Reading a minibinder interface on a DNA cytosine methyltransferase

The binder covers a patch of helices and loops where hydrophobic side chains lie among charged ones. The patch belongs to a DNA cytosine methyltransferase from Microbacterium, possibly a single domain of it, and the binder has 73 residues arranged in three helices. All structures and binding outcomes here come from computation, and none has been measured in the laboratory.

Target sequence: MRVLNAYAGIGGNRHLWPDDWKVTAVEWNARVAAEYQTRYPNDTVVVADAHQYVLDHAHEFDAIWTSPPCPTHSRINNTRKVKPTPDPSLWEQITFLRELGLPFVVENVHTYYEPPTLPDLVTERHYYWTNRPPTLVTTHWTPAKLGRRHETADELADNYGLPRLAPGSVPDRRLAMRNAVLPGEGLEIALAAFIGVGVPS

Starting binder sequence: MDNFDPDEAAEQWREIVRKEETTDDPEVLEIIRRYKQVQKEIAEAFKAGDQERKEELRQERQEIFEEFEEATA

The predicted pose of the binder on its target:
């Protein structure tokens, strides 16, 4: 099965995907793409604009996972009593993939924005739009280290069950880890959307 | 009016993919190739904003899927 992993980041969502899936990852930042390739040496990694890559190439794949940018720029606008708007790429990804009619997952982290349509699934840290959500996600986010400080990138990696990021490997190690999908959650959602696990035929 | 169902379309695609992985029948493989070509054209029509063309192509895709069902029955 050929799977597109657009806006791949460090690949938290992909970490537990079956080895017989032929994954193509798209990441625009060359250093993040190199880190992804190190973690998943058998995946094809493309350094490109992931939004345009989905529009131009989605029809070449059997299933699509895409993780468009979070609308974090809207926090400043909240102090002006203007509701934040989602990143335009989020709306276009959802619309395009629904109209194309392929198996898909669109993932975005929770923010203080109103989503463009109701999500099909909401987990502790993420919104999902998909043509087949799982009945139940059994993977639970475990709170990080007990204490009075923010979790480090290494603490987040250990809690997520992901390889640690070496210093200087990516522009912002802590942000890359905070935005990652829990590997078990990524597997459960991909199996439901791409294969239909637990759905009678 | 377009009564397009993305979930039905995705299920049809899953069937196409499963059959492509298991068949050597050249007639079935040609029908699958035509289905994939129409998928590409739908993506192009979306990018062009051509709503009428998208609806025509979805109809053509459905007809190709009916050929697929008949050839694989």
């Amino acid at each position: 099965m050929r799977v597109l992993n657009a806006y791949a980041g460090i690949g938290g969502n992909r970490h537990l995907w079956p080895d017989d899936w032929k994954v193509t990852a798209v990441e625009w930042n060359a250093r993040v793409a190199a880190e992804y390739q190190t973690r998943y040496p058998n995946d094809t990694v493309v350094v490109a604009d992931a939004h345009q890559y989905v529009l131009d190439h989605a029809h070449e794949f059997d299933a699509i996972w895409t993780s468009p940018p979070c609308p974090t720029h809207s926090r400043i606008n909240n102090t002006r009593k203007v509701k934040p708007t989602p990143d335009p790429s989020l709306w276009e990804q959802i619309t395009f993939l629904r109209e194309l009619g392929l198996p898909f997952v669109v993932e975005n982290v929770h923010t203080y924005y109103e989503p463009p349509t109701l999500p099909d699934l909401v987990t502790e840290r993420h919104y999902y739009w998909t043509n087949r959500p799982p009945t139940l996600v059994t993977t639970h986010w475990t709170p990080a280290k007990l204490g009075r400080r923010h979790e480090t990138a290494d603490e987040l990696a250990d809690n997520y069950g992901l390889p640690r990021l070496a210093p200087g490997s990516v522009p912002d190690r802590r942000l890359a880890m905070r935005n990652a999908v829990l590997p078990g959650e990524g597997l459960e959602i991909a199996l439901a959307a791409f294969i239909g696990v637990g759905v009678p035929s | 009016m377009d009564n397009f169902d993305p979930d039905e379309a995705a299920e049809q695609w899953r069937e196409i993919v499963r059959k492509e992985e298991t068949t050597d029948d050249p007639e079935v493989l040609e029908i699958i190739r035509r289905y994939k070509q129409v998928q590409k054209e739908i993506a192009e029509a979306f990018k062009a904003g051509d709503q009428e063309r998208k609806e025509e192509l979805r109809q053509e895709r459905q007809e190709i899927f009916e050929e697929f069902e008949e050839a694989t029955a």

Each design edits the working design, meaning the best so far, and is compared with it.

What happens when binder Pro6 goes to Ser in helix 1 and Phe46 to Tyr in helix 2?

Prediction: The pair is expected to help, and both edits enter the working design. Ser6 keeps proline's contact with target Arg98 and adds a hydrogen bond to its backbone. Tyr46 still lies against target Phe96 and Glu99 but leaves Thr95. The new hydrogen bond is a plausible benefit, though neither edit is tested alone.

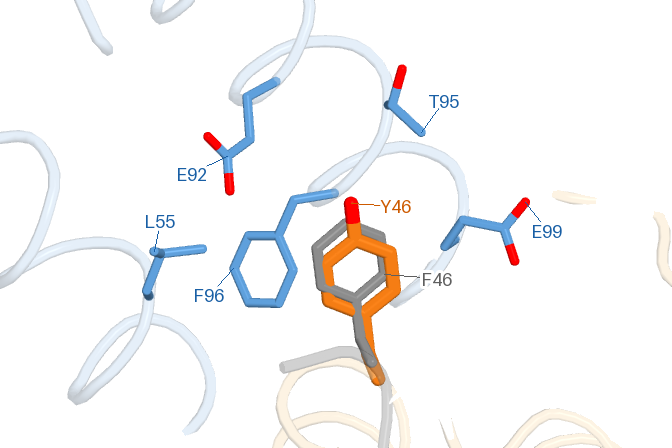
Phe46 to Tyr near target Thr95, Phe96 and Glu99, with the old side chain gray, the new one orange and target residues blue. Here and below, any dashes link polar atoms that lie close in one sampled model; the text follows the consensus of the predictions, so the two can differ.

How does the binder fare with Phe4 to Leu in its opening loop and Lys54 to Tyr in helix 3?

Prediction: It is predicted to bind much more weakly, and the edits are dropped. Phe4 rests on target Glu99, whereas leucine finds no lasting contact. Tyr54 hydrogen-bonds to Glu99, but being neutral it cannot replace lysine's salt bridge. Both edits loosen the hold on the same glutamate, which may explain the loss.

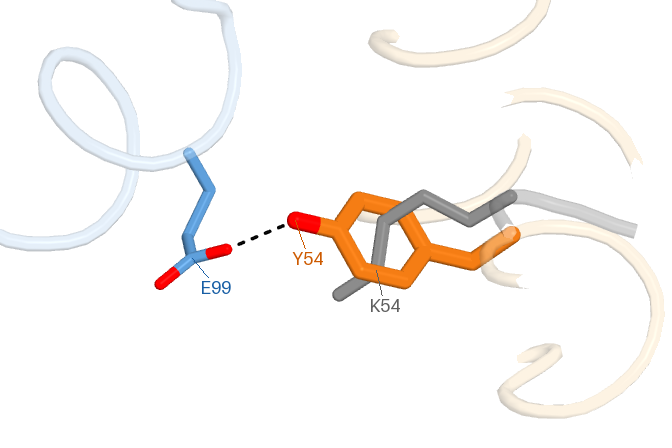
Lys54 to Tyr beside target Glu99.

What follows from Ala43 to Tyr in helix 2 with Arg58 to His in helix 3?

Prediction: Predicted affinity decreases, so the working design stands. Ala43 touches target Phe96; tyrosine also reaches His59, Leu100 and the backbone of Leu55 and Asp56. The shorter His58, however, gives up arginine's salt bridge and backbone hydrogen bond with target Glu99. That loss may outweigh the added contacts, or tyrosine may fit poorly.

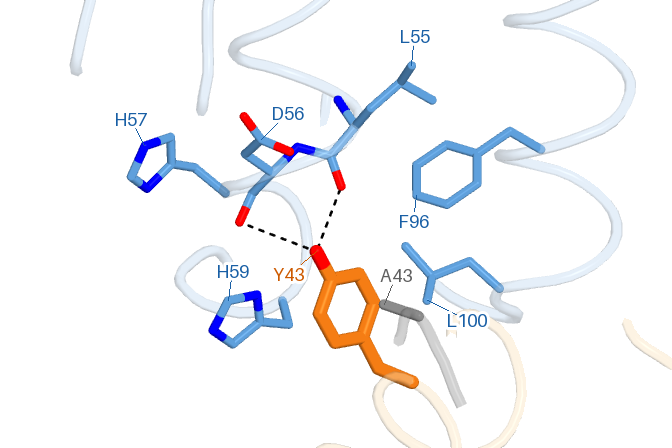
Ala43 to Tyr among target Leu55, Asp56, His59, Phe96 and Leu100.

What does Ala10 to Pro do in binder helix 1?

Prediction: This edit is predicted to diminish binding sharply and is discarded. The backbone hydrogen bond from Ala10 to target Gly101 disappears, as does contact with Pro103. Binder Phe4 and Ser6 also let go of the target. Proline lacks a backbone NH and tends to distort helices, so it probably unsettles this whole stretch.

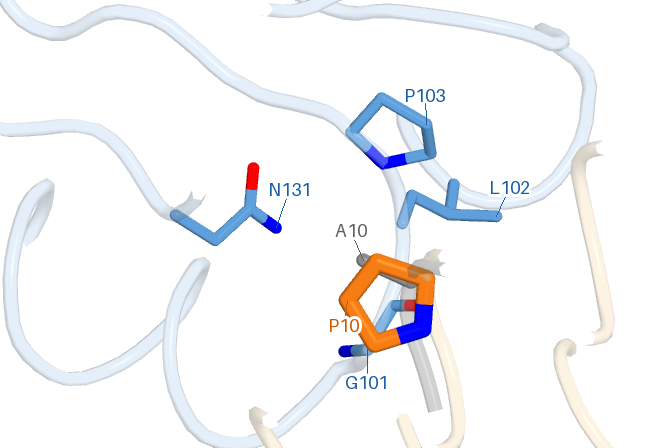
Ala10 to Pro near target Gly101, Pro103 and Asn131.

And Ala10 to Tyr, combined with Lys40 to Asn in helix 2?

Prediction: The combination is expected to hurt and is set aside. Tyr10 preserves the bond to target Gly101 and extends to Arg132 and Ala193. Asn40 stays on target His59 and adds a hydrogen bond. Meanwhile binder Ser6 separates from target Arg98, and binder Asp7 from Asn131. The local gains may come at the neighbors' expense, but the cause is unresolved.

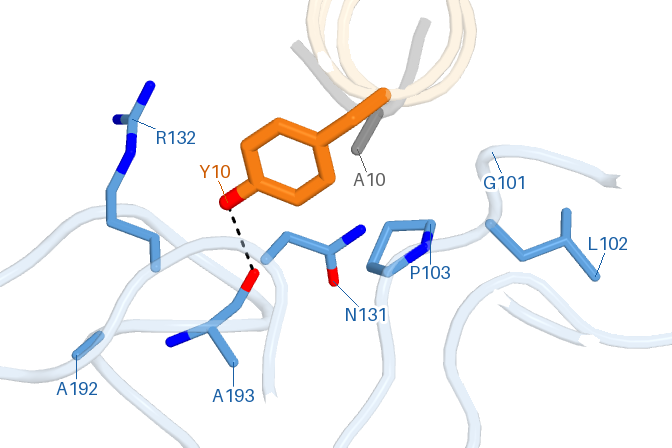
Ala10 to Tyr near target Gly101, Pro103, Asn131, Arg132 and Ala193.

What comes of Arg18 to Phe in helix 1 and Gln39 to Glu in helix 2?

Prediction: Predicted affinity decreases steeply, and neither edit is kept. Beforehand, Arg18 only grazes target Ile195, and Gln39 brushes target His59 and Leu100 through Leu102. The variant cannot be placed reliably on the target, so its contacts offer no explanation. Both edits make the binder more negative, which might be unfavorable near acidic target residues such as Asp62.

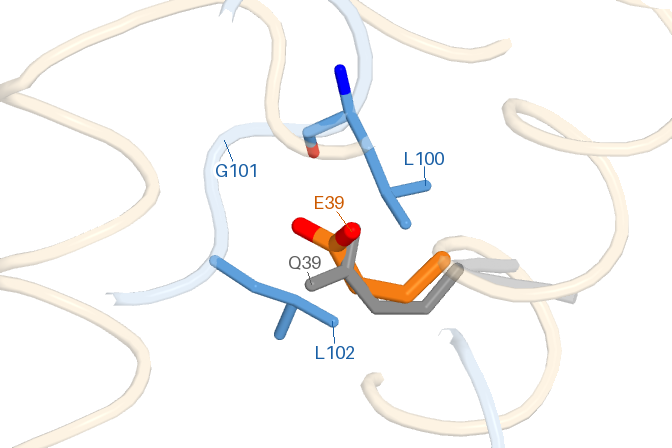
Gln39 to Glu, laid onto the earlier design's pose, near target Leu100, Gly101 and Leu102.

How do Ala9 to Ile and Arg14 to Leu, both in helix 1, affect the complex?

Prediction: They are predicted to diminish binding greatly and are left behind. Ile9 touches target Gly101 just as alanine does. Arg14 lies along target Pro103 and Arg132 and hydrogen-bonds to Asn131 and the Ala193 backbone; leucine retains only Pro103. Losing those polar bonds is the likelier cause, although the bulkier Ile9 could contribute, since binder Phe4, Ser6 and Ala10 also shed contacts.

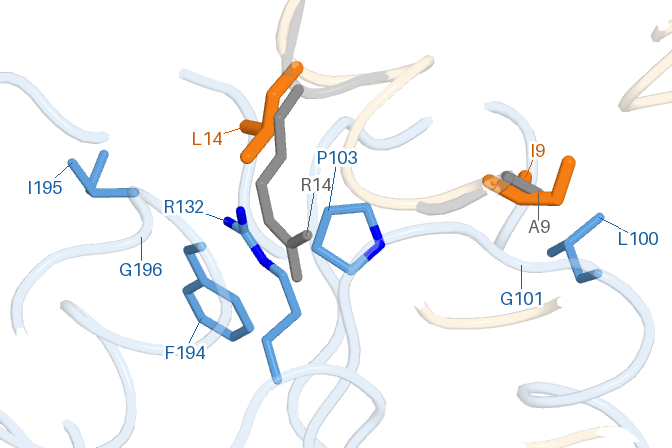
Arg14 to Leu and Ala9 to Ile near target Gly101, Pro103, Arg132 and Phe194.

What is the effect of Lys19 to Tyr in helix 1 with Gln39 to Arg in helix 2?

Prediction: This design is predicted to bind more tightly and becomes the working design. Position 19 has no persistent target contact with either side chain. Arg39 turns glutamine's glancing touch into packing against target His59 and Leu102, with a hydrogen bond to the His59 backbone. Its reach and hydrogen-bond donors make it the probable contributor, though it is not tested separately.

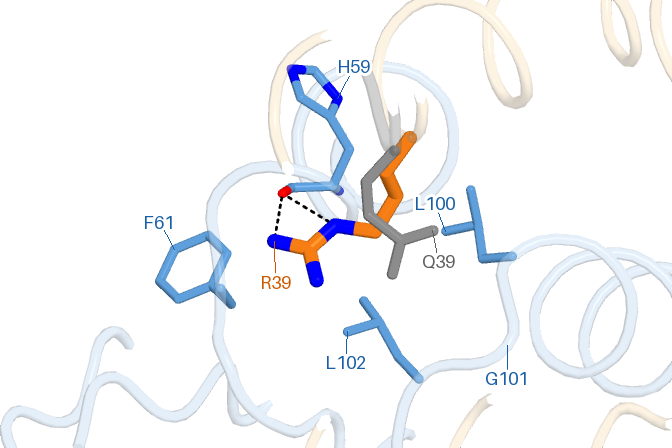
Gln39 to Arg near target His59, Phe61, Leu100 and Leu102.

What if Trp13 goes to Thr in binder helix 1?

Prediction: The edit is predicted to boost binding and is carried forward. Tryptophan covers target Asp62, Leu102 and Pro103 and bonds to the Asp62 backbone. Threonine keeps Pro103 and bonds to the Gly101 backbone instead. Binder Lys36 now forms a salt bridge with target Asp62, binder Val17 reaches target Met1, and Arg39 moves its backbone bond to target Phe61. Removing the large ring seems to let its neighbors settle into better positions.

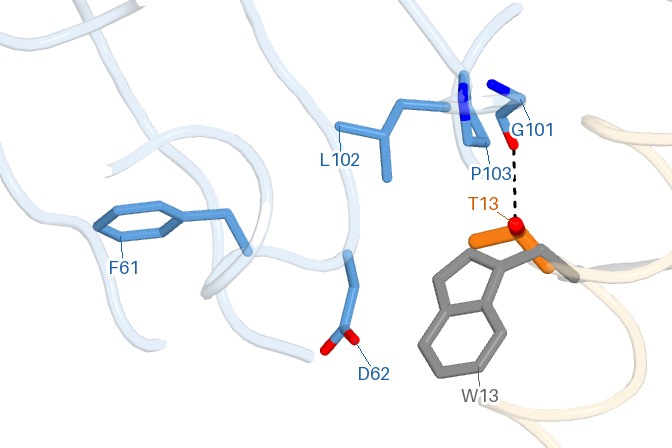
Trp13 to Thr near target Asp62, Gly101, Leu102 and Pro103.

Where do Arg14 to Glu in helix 1 and Tyr46 to Lys in helix 2 lead?

Prediction: They are expected to hurt badly, and the working design is unchanged. No dependable arrangement of the complex emerges. Before the edits, Arg14 bonds to target Asn131 and Ala193, and Tyr46 rests on target Phe96 and Glu99. Glutamate might seem suited to nearby target Arg132, but it cannot donate arginine's hydrogen bonds. Either edit could be responsible.

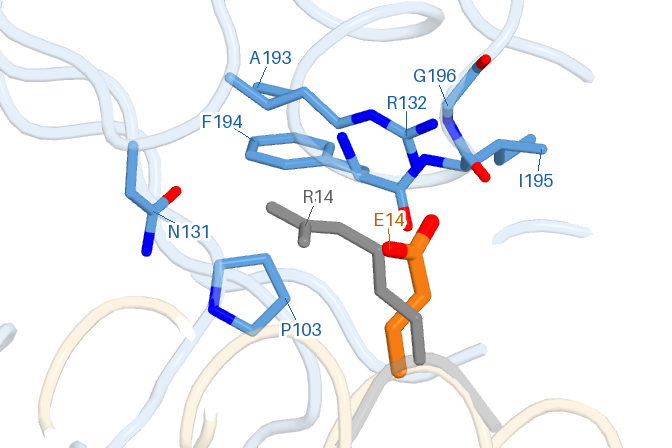
Arg14 to Glu, laid onto the earlier design's pose, near target Asn131, Arg132, Ala193 and Phe194.

What does Lys40 to Arg change in helix 2?

Prediction: Predicted affinity holds about level, and lysine stays. Both long, positive side chains lie against target His59, so the swap appears to add nothing.

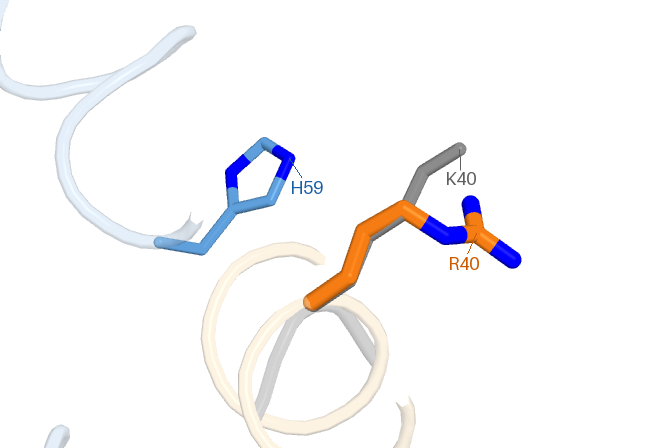
Lys40 to Arg beside target His59.

And Lys40 to Gln?

Prediction: Binding is predicted to be much the same, so the edit is not adopted. Glutamine also rests on target His59, and binder Arg39 regains its bond to that residue's backbone. Positive charge seems unnecessary at position 40.

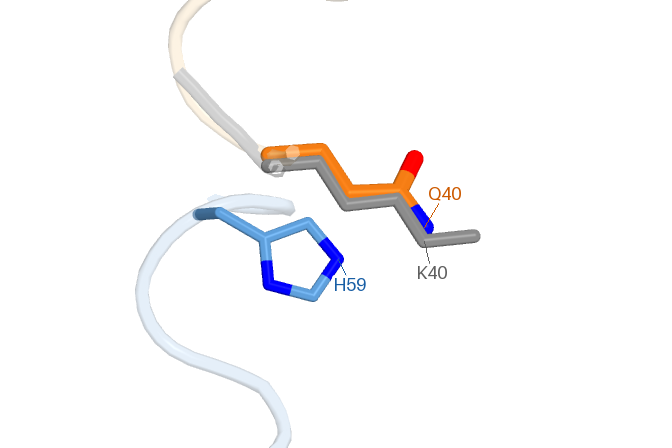
Lys40 to Gln beside target His59.

How about Glu11 to Asp in helix 1 with Arg58 to Lys in helix 3?

Prediction: The pair is expected to make little difference and is not retained. Asp11 preserves the salt bridge to target Arg132, and Lys58 the one to target Glu99. Unlike the earlier histidine, lysine keeps that pairing, suggesting that charge matters more than exact shape.

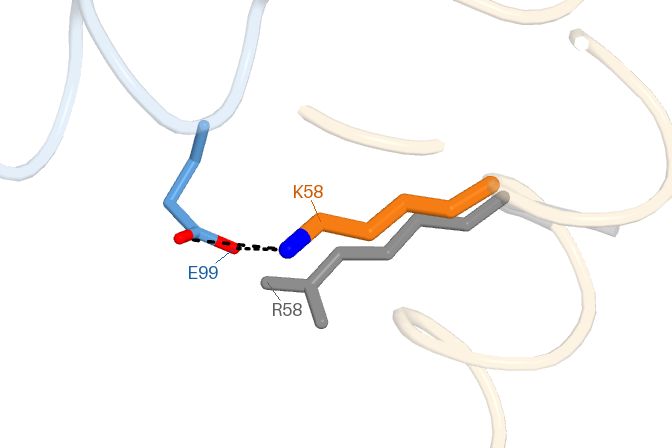
Arg58 to Lys beside target Glu99.

What results from Phe4 to Val in the opening loop with Ala10 to Tyr in helix 1?

Prediction: Predicted affinity barely moves, and the working design remains. Val4 loses target Glu99. Where Ala10 now touches only target Pro103, tyrosine adds Asn131, Arg132 and a bond to the Ala193 backbone, while binder Arg14 loses several contacts there. Gains and losses may cancel. Since Phe4 can go here without a net cost, suspicion for the earlier Leu4 and Tyr54 result shifts toward Tyr54.

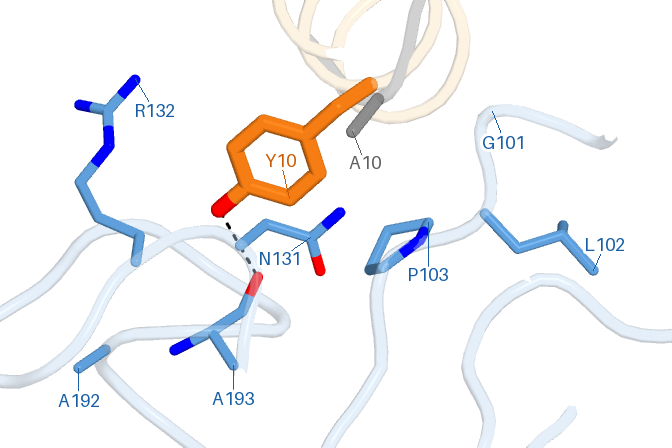
Ala10 to Tyr near target Pro103, Asn131, Arg132 and Ala193.

What happens with Tyr46 to Glu in helix 2?

Prediction: Binding is predicted to be roughly unchanged, and tyrosine is kept. Glutamate still lies against target Phe96 and Glu99, despite sharing the latter's charge. An aromatic ring therefore seems dispensable, which points toward Glu14 in the earlier pairing with Lys46, without clearing the lysine.

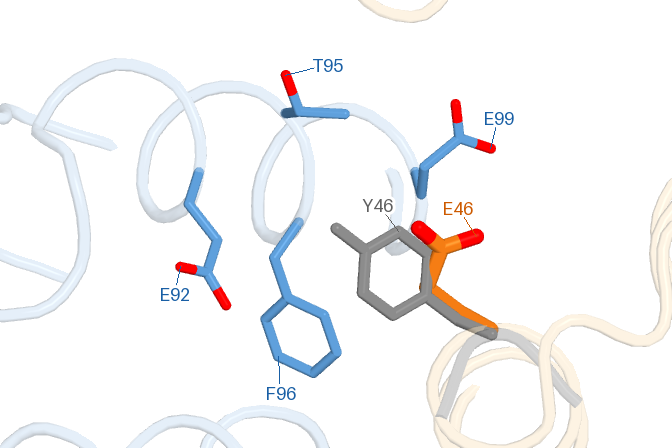
Tyr46 to Glu near target Phe96 and Glu99.

The best design overall carries Pro6 to Ser, Trp13 to Thr, Lys19 to Tyr, Gln39 to Arg and Phe46 to Tyr. It is predicted to bind far more tightly than the starting binder, with a confidently modelled interface.

Final binder sequence: MDNFDSDEAAEQTREIVRYEETTDDPEVLEIIRRYKQVRKEIAEAYKAGDQERKEELRQERQEIFEEFEEATA

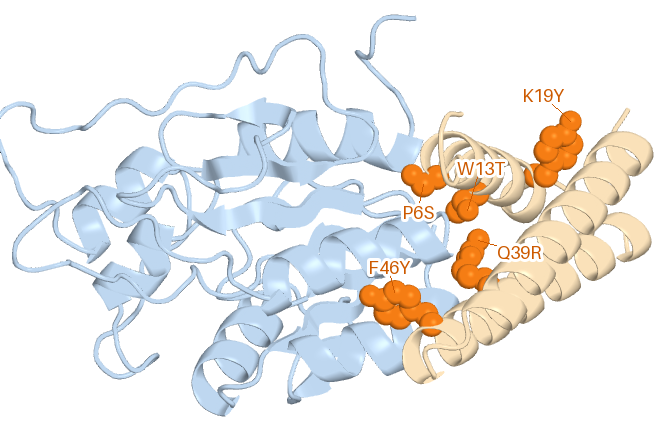
The whole final complex, with the target pale blue, the binder pale orange and side chains that differ from the start as orange spheres.

On this target, the predictions favor positive side chains at binder positions 54 and 58 facing target Glu99, and arginine at 14 to bond with target Asn131 and Ala193. They favor another arginine at 39, beside target His59 and Leu102, and serine at 6 against target Arg98. These preferences are inferred from paired edits. The clearest single gain is the small, polar threonine at 13, which bonds to target Gly101 and apparently leaves Asp62 open to binder Lys36.

Position 11 accepts either acidic residue opposite target Arg132, position 40 accepts lysine, arginine or glutamine, and position 46 tolerates glutamate. The predictions argue against proline at 10 and, less directly, against replacing Arg14, removing the charges facing Glu99 or putting an acid at 39. Designs that add contacts through tyrosine at 10 or 43 bring no predicted gain.